Scientist: A tryptophan on one of the target's strands sits amid this site, with a binder strand and loop lying against it. The target is a copper amine oxidase-like N-terminal domain-containing protein from Paenibacillus, and the design is a 91-residue minibinder.

The target sequence is: MLKNKCLWGSILLMMGILIFNTTAVQAATPAKPREVKLEWNGTRLPQNGLLIGGNTMIPVVMLRDSIGMTLRYESGVKTYTLLQNDDQLDMIMSGSGVTMRLNNHQWNGPDAEVVNGRMYIPFAVLRDGFGYQSSWNAFQLKLNFAKKGIFLS

The starting binder is: DKKVKDKDLNFIGPSGPESVHHVKKVELTYEENGETKKEVLKISKEDAKNPLIQALIKQLAEAAQKEPEQVVKIFELLKKALEELEKARQQ

Co-folded model of the target and the binder:
């Protein structure tokens, strides 16, 4: 009975999924990524993020200018470093790409992107490396973020 | 009877469709009988890793963009699935 109940719950869940006819999400067209409204502690930020590959991408310069993170560049190693408190992201420019290390560990999440000369990083970096949390409004295409321990609505 | 109000569906934890495995809560604001109401689904770490829960959350997010009339229905399916998983754990 116990196992049958769990199995039947899974069967109902699968049937619910089939009823909605999961169409493959069309890949974003190559033309222009959709913009994401950004809020920090509920306050609208002056720049939008971009939705790339299902990930909200945050302008790095906005993290410096609006959030107050320190951003430095070391040309000898072609590395941008983003700092807040004891947390560090290294963005290493190499060939055609950007390699990221988060608190001295290789980043294996979504890649950084350069769009029209501006560097963007996935919000996942802020979540996993800098202790941020988020509330994502799927209707409005809006991301509100704050340090963990600050209330998000 | 529920209507989505002001297009307000929030996922606490995710930052987009490809991060749904980080979900902690799903909040739907709706209007019922002239009153604004908010329903919150708390999602355990175990359930957030469940592929069927992830698929429902992703479908819910897609519906908000493409088929807003389906949002309440998918939200209720997600709620039911979470309840069934919790019942299975308690037995």
């Amino acid at each position: 009975m116990l196992k049958n109940k769990c199995l039947w719950g899974s069967i109902l869940l699968m049937m619910g999924i089939l009823i909605f006819n999961t169409t493959a999400v069309q890949a974003a067209t190559p033309a222009k990524p959709r913009e994401v409204k950004l809020e920090w502690n509920g306050t609208r930020l002056p720049q939008n993020g971009l939705l790339i590959g299902g990930n909200t991408m945050i302008p790095v310069v906005m993290l410096r200018d609006s959030i107050g993170m320190t951003l430095r560049y070391e040309s000898g190693v072609k590395t941008y470093t983003l700092l807040q408190n004891d947390d560090q992201l290294d963005m290493i420019m190499s060939g055609s790409g950007v390699t990221m290390r988060l608190n001295n560990h290789q980043w294996n999440g979504p890649d950084a992107e350069v769009v029209n000369g501006r560097m963007y990083i996935p919000f996942a970096v802020l979540r996993d490396g800098f202790g941020y949390q988020s509330s994502w409004n799927a209707f409005q295409l809006k991301l509100n973020f704050a340090k963990k321990g600050i209330f998000l609505s | 009877d529920k209507k989505v109000k002001d297009k307000d569906l929030n996922f606490i934890g995710p930052s987009g469709p490809e991060s749904v495995h980080h979900v902690k809560k799903v909040e739907l604001t709706y209007e019922e009988n002239g009153e604004t109401k908010k329903e919150v689904l708390k999602i355990s770490k175990e359930d957030a890793k469940n592929p069927l829960i992830q698929a429902l959350i992703k479908q819910l997010a897609e519906a908000a963009q493409k088929e807003p009339e389906q949002v309440v229905k998918i939200f209720e399916l997600l709620k039911k699935a979470l309840e069934e998983l919790e019942k299975a754990r308690q037995q």

Colleague: The structures, and every verdict on whether a substitution helps or harms binding, are computed rather than measured.

Scientist: Take Asn10 to His, in the binder's first strand, where Asn10 rests against the target's Asn137. Is this variant a stronger or weaker binder than the start?

Colleague: Much weaker, by prediction. No reliable bound arrangement emerges, so I can only infer that the ring fits poorly where the small amide sits.

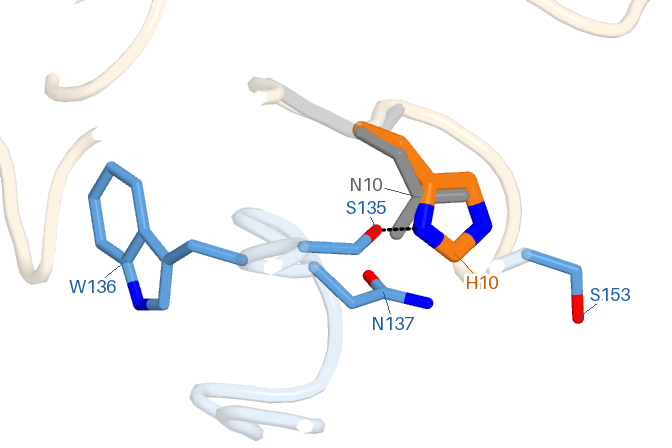
Asn10 to His near target Ser135, Trp136 and Asn137, with the old side chain gray, the new one orange and target residues blue. Throughout, dashed lines are the polar contacts of just the one model drawn; some don't hold up in repeat predictions, and the text doesn't count them.

Scientist: The binder's loop residue Ser15 touches target Phe123 and Leu143, and its backbone hydrogen-bonds to Thr56. Is binding preserved with Ser15 to Gln?

Colleague: No, predicted binding is greatly reduced, and the binder's placement is uncertain. Glutamine may be too long for that space.

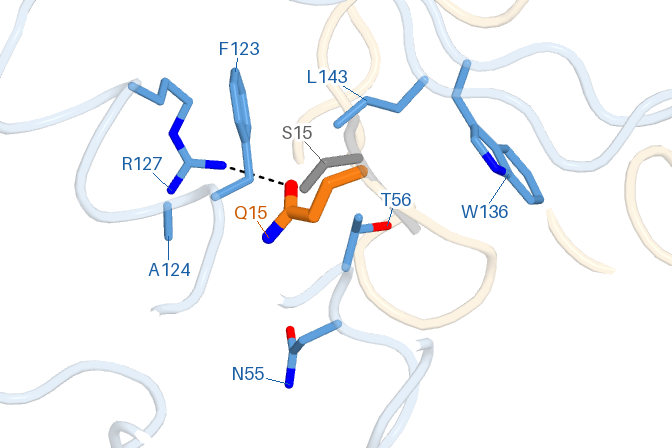
Ser15 to Gln near target Thr56, Phe123 and Leu143.

Scientist: In the binder's strand, Leu9 pairs its backbone with target Ala138 and leans on Phe139. Is Leu9 to Gln an improvement?

Colleague: No, a large predicted regression, with no dependable complex. Glutamine has the same backbone groups, so the likely cost is a polar amide replacing hydrocarbon beside an aromatic ring.

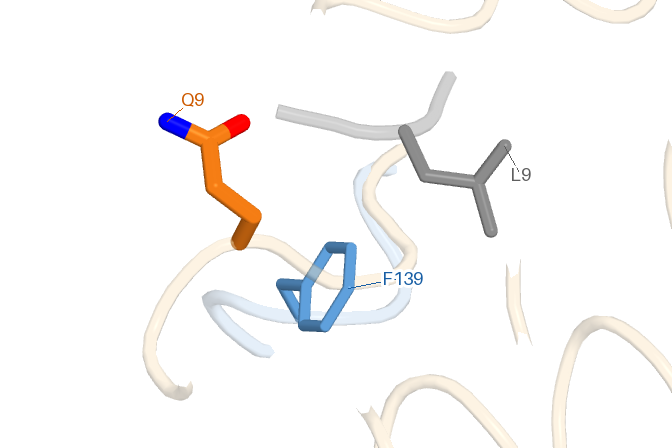
Leu9 to Gln, overlaid on the earlier pose beside target Phe139.

Scientist: Consider Gly16 to Lys in the binder's loop, where glycine just grazes target Gly54 and Trp136. Does it raise, lower or preserve binding?

Colleague: It lowers modelled binding sharply, leaving no trustworthy contacts to read. The loop may need glycine's smallness, or backbone angles that other residues adopt less easily.

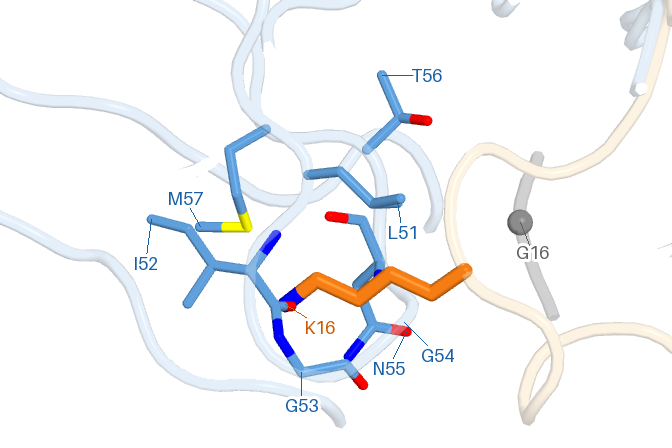
Gly16 to Lys, overlaid on the earlier pose near target Gly54, Asn55 and Thr56.

Scientist: Next door, binder Pro17 lies against target Gly54 and Trp136. How is binding affected by Pro17 to Tyr?

Colleague: Very negatively, the prediction says, and the binder finds no clear position. Tyrosine may crowd the site while giving up proline's restraint on the loop.

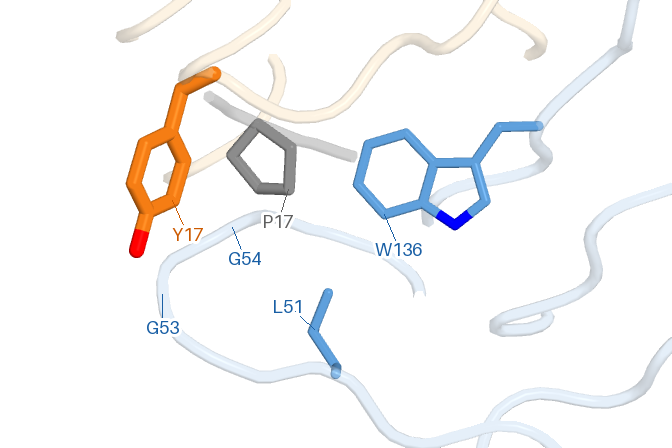
Pro17 to Tyr near target Leu51, Gly54 and Trp136.

Scientist: The binder's strand residue Phe11 pairs its backbone with target Trp136 and contacts both that residue and Ala138. Is Phe11 to Tyr expected to enhance or reduce affinity?

Colleague: It is expected to reduce it greatly. The bound geometry is unresolved, but the only addition is a hydroxyl, which may lack room or a hydrogen-bond partner.

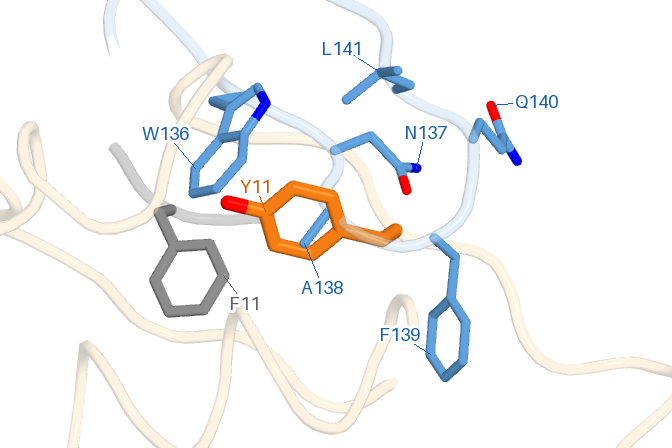
Phe11 to Tyr, overlaid on the earlier pose near target Trp136 and Ala138.

Scientist: Back at binder Ser15, beside target Thr56, Phe123 and Leu143, does Ser15 to Met make a stronger or weaker binder?

Colleague: A far weaker one is predicted, without a settled placement. Hydrophobicity alone seems insufficient here, and methionine, like glutamine, may be too long.

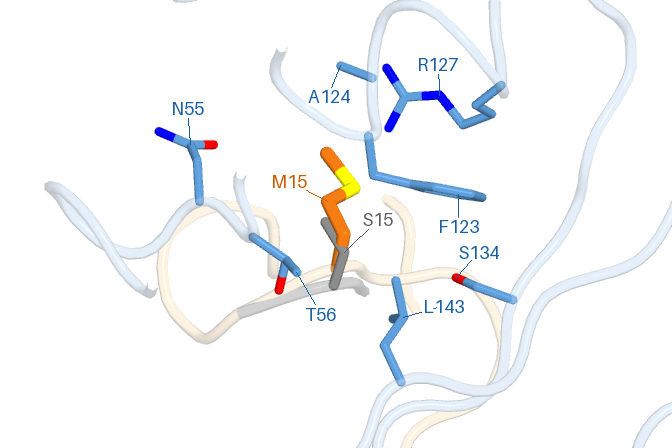
Ser15 to Met near target Thr56, Phe123 and Leu143.

Scientist: Is binding preserved with Pro17 to Asp, which replaces the binder's ring against target Gly54 and Trp136?

Colleague: No, computed binding falls steeply, and no convincing complex forms. With both tyrosine and aspartate faring badly, proline's compact, rigid shape probably matters.

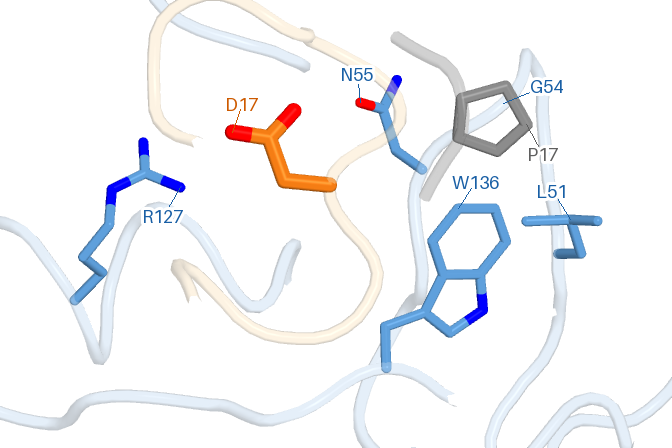
Pro17 to Asp, overlaid on the earlier pose near target Gly54 and Trp136.

Scientist: Gly13 begins the binder's loop, making backbone hydrogen bonds with target Ser134. Does Gly13 to Asn improve binding?

Colleague: No, it is a severe predicted regression, and the new contacts are uncertain. A side chain may obstruct the close approach those bonds require.

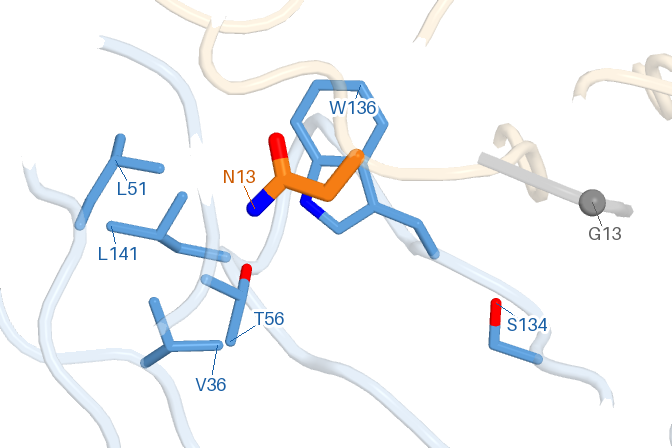
Gly13 to Asn, overlaid on the earlier pose near target Ser134 and Trp136.

Scientist: Consider Ile12 to Leu, where the binder's strand touches target Ser135. Does binding rise, fall or hold?

Colleague: It falls a long way in the prediction, with no credible bound structure. Isoleucine branches close to the backbone, which favors strands, so leucine may support the pairing less well. The start remains the working design.

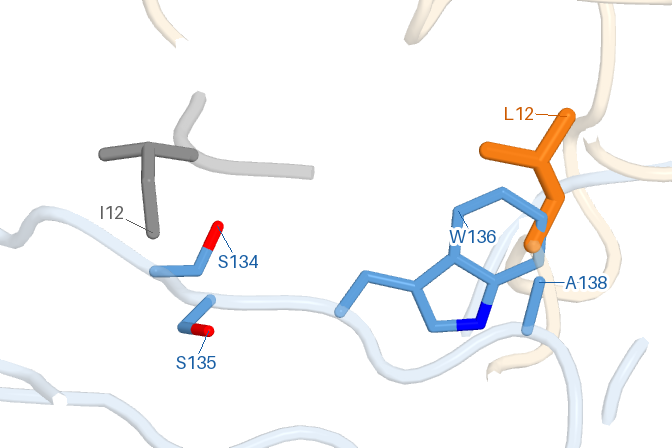
Ile12 to Leu, overlaid on the earlier pose near target Ser134, Ser135 and Trp136.

Scientist: Binder Lys7, in the loop before the strand, rests on target Phe139. How does Lys7 to Val affect binding?

Colleague: Positively, by prediction, and this becomes the working design. Val7 keeps the Phe139 contact, binder Val4 loses its own, and binder Asp8 gains a hydrogen bond to target Gln140. A compact nonpolar group may suit the ring better and help position its neighbor.

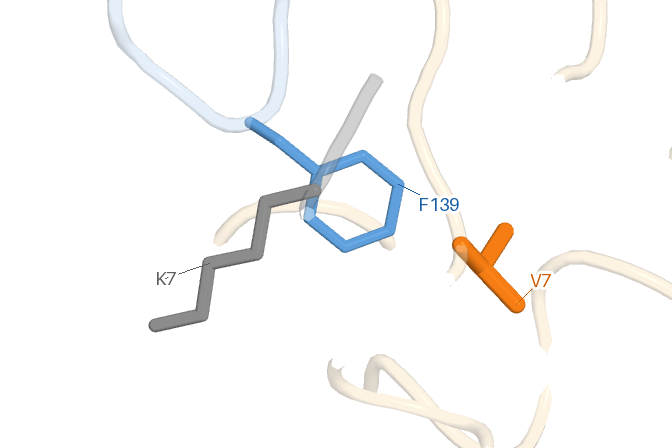
Lys7 to Val beside target Phe139, with the old binder overlaid on the new pose.

Scientist: Should we expect Phe11 to Val, removing the binder's ring from target Trp136 and Ala138, to enhance or reduce affinity?

Colleague: Expect a large reduction from the working design. The binder has no well-defined position, and valine probably fills too little space. Together with tyrosine, that suggests a close fit around phenylalanine.

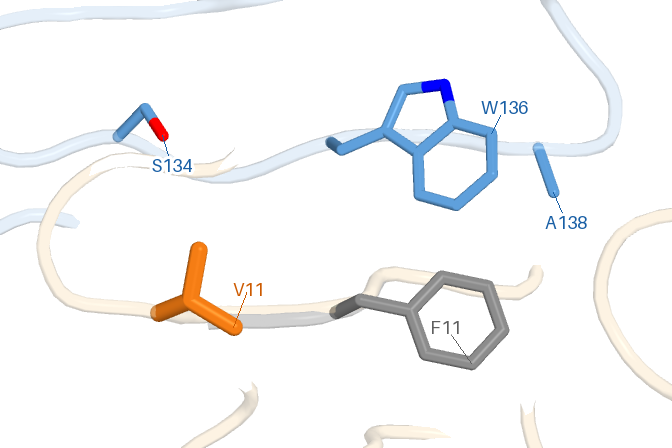
Phe11 to Val, overlaid on the earlier pose near target Trp136 and Ala138.

Scientist: Asp8, in the binder's strand, now hydrogen-bonds to target Asn137 and Gln140. Is the Asp8 to Val variant stronger or weaker?

Colleague: Far weaker, as modelled. Valine only brushes those two residues and Phe139. Binder Ser15 gains a backbone pairing with target Thr56, but binder Leu9 loses contact with target Phe139, and binder Asn10 and Gln65 lose hydrogen bonds to target Ser135 and the Ala138 backbone, respectively. Removing a polar anchor seems to loosen its surroundings.

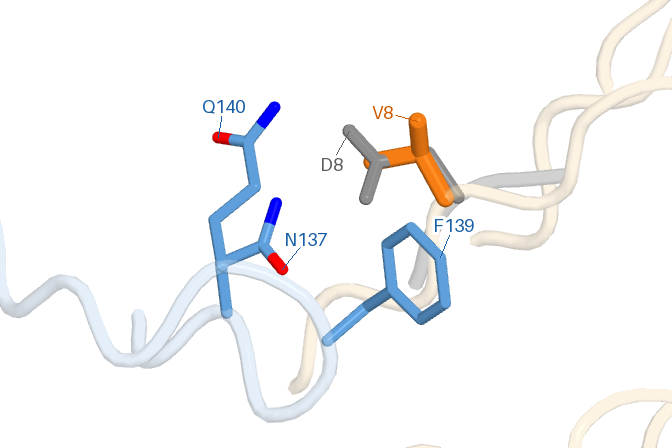
Asp8 to Val near target Asn137, Phe139 and Gln140.

Scientist: Is binding preserved with Ser15 to Asp, at the binder's contact with target Thr56, Phe123 and Leu143?

Colleague: Preserved and improved, according to the prediction, so Asp15 joins Val7 in the working design. It keeps those contacts, adds packing and a hydrogen bond with Thr56, and forms a salt bridge with target Arg127. A short carboxylate likely fits while answering that positive charge, which neither glutamine nor methionine can do.

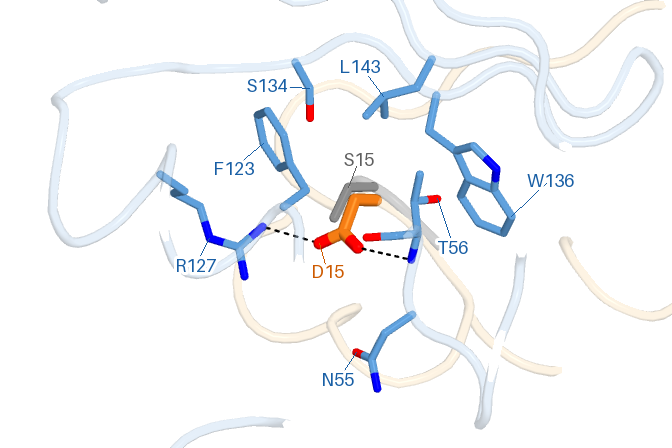
Ser15 to Asp near target Thr56, Phe123, Arg127 and Leu143.

Scientist: Does Asp8 to Asn, at the binder's link to target Asn137 and Gln140, represent an improvement?

Colleague: No, a predicted regression, so Asp8 stays. Asparagine holds the bond to Asn137 but loses Gln140. Keeping part of the polar link may explain why the setback is milder than with valine.

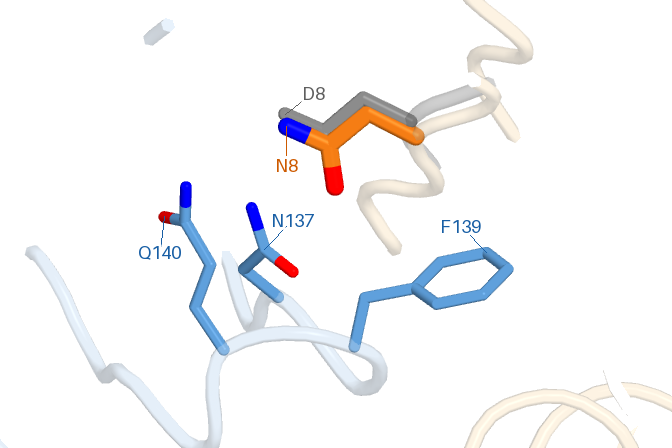
Asp8 to Asn near target Asn137, Phe139 and Gln140.

Scientist: Consider Pro14 to Gly, where the binder's loop backbone hydrogen-bonds to target Ser134. Does it raise, lower or preserve binding?

Colleague: It raises predicted binding and is carried forward. Gly14 keeps that bond. Binder Asp15 now pairs backbone to backbone with target Thr56, giving up its packing there and its side-chain bond to that backbone. Binder Pro17 reaches target Leu51, while binder Ala61 leaves target Trp136. Added flexibility may let the loop settle better.

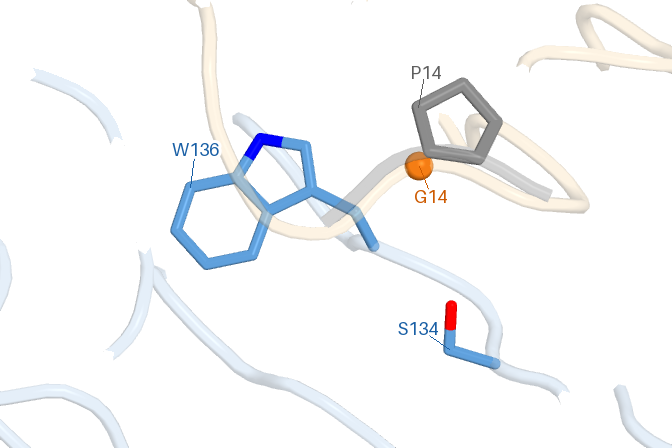
Pro14 to Gly near target Ser134 and Trp136.

Scientist: Which design ranks best overall?

Colleague: The one combining Lys7 to Val, Ser15 to Asp and Pro14 to Gly. Its predicted binding is far better than the start's, and its interface is modelled with confidence.

Its sequence is: DKKVKDVDLNFIGGDGPESVHHVKKVELTYEENGETKKEVLKISKEDAKNPLIQALIKQLAEAAQKEPEQVVKIFELLKKALEELEKARQQ

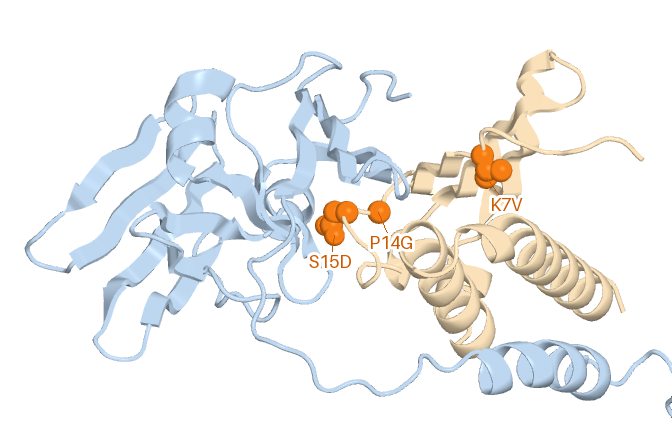
The whole final complex, with the target pale blue, the binder pale orange and side chains that differ from the start as orange spheres.

Scientist: So what does this target want from a binder?

Colleague: The predictions favor a strand and loop, binder positions 7 to 18, whose backbone pairs with target Ala138, Trp136, Ser134, Thr56 and Gly54. They favor nonpolar Val7 and Leu9 against the target's Phe139, and Phe11 and Pro17 against its Trp136. Short acids suit two binder positions: Asp8 facing target Asn137 and Gln140, and Asp15 facing target Arg127. Glycine is preferred at binder positions 13, 14 and 16.

In the binder, they disfavor long neutral side chains at 15, a polar one at 9, and losing the acid at 8 or the proline at 17. Even modest strand substitutions, Asn10 to His, Phe11 to Tyr and Ile12 to Leu, carry a large predicted cost.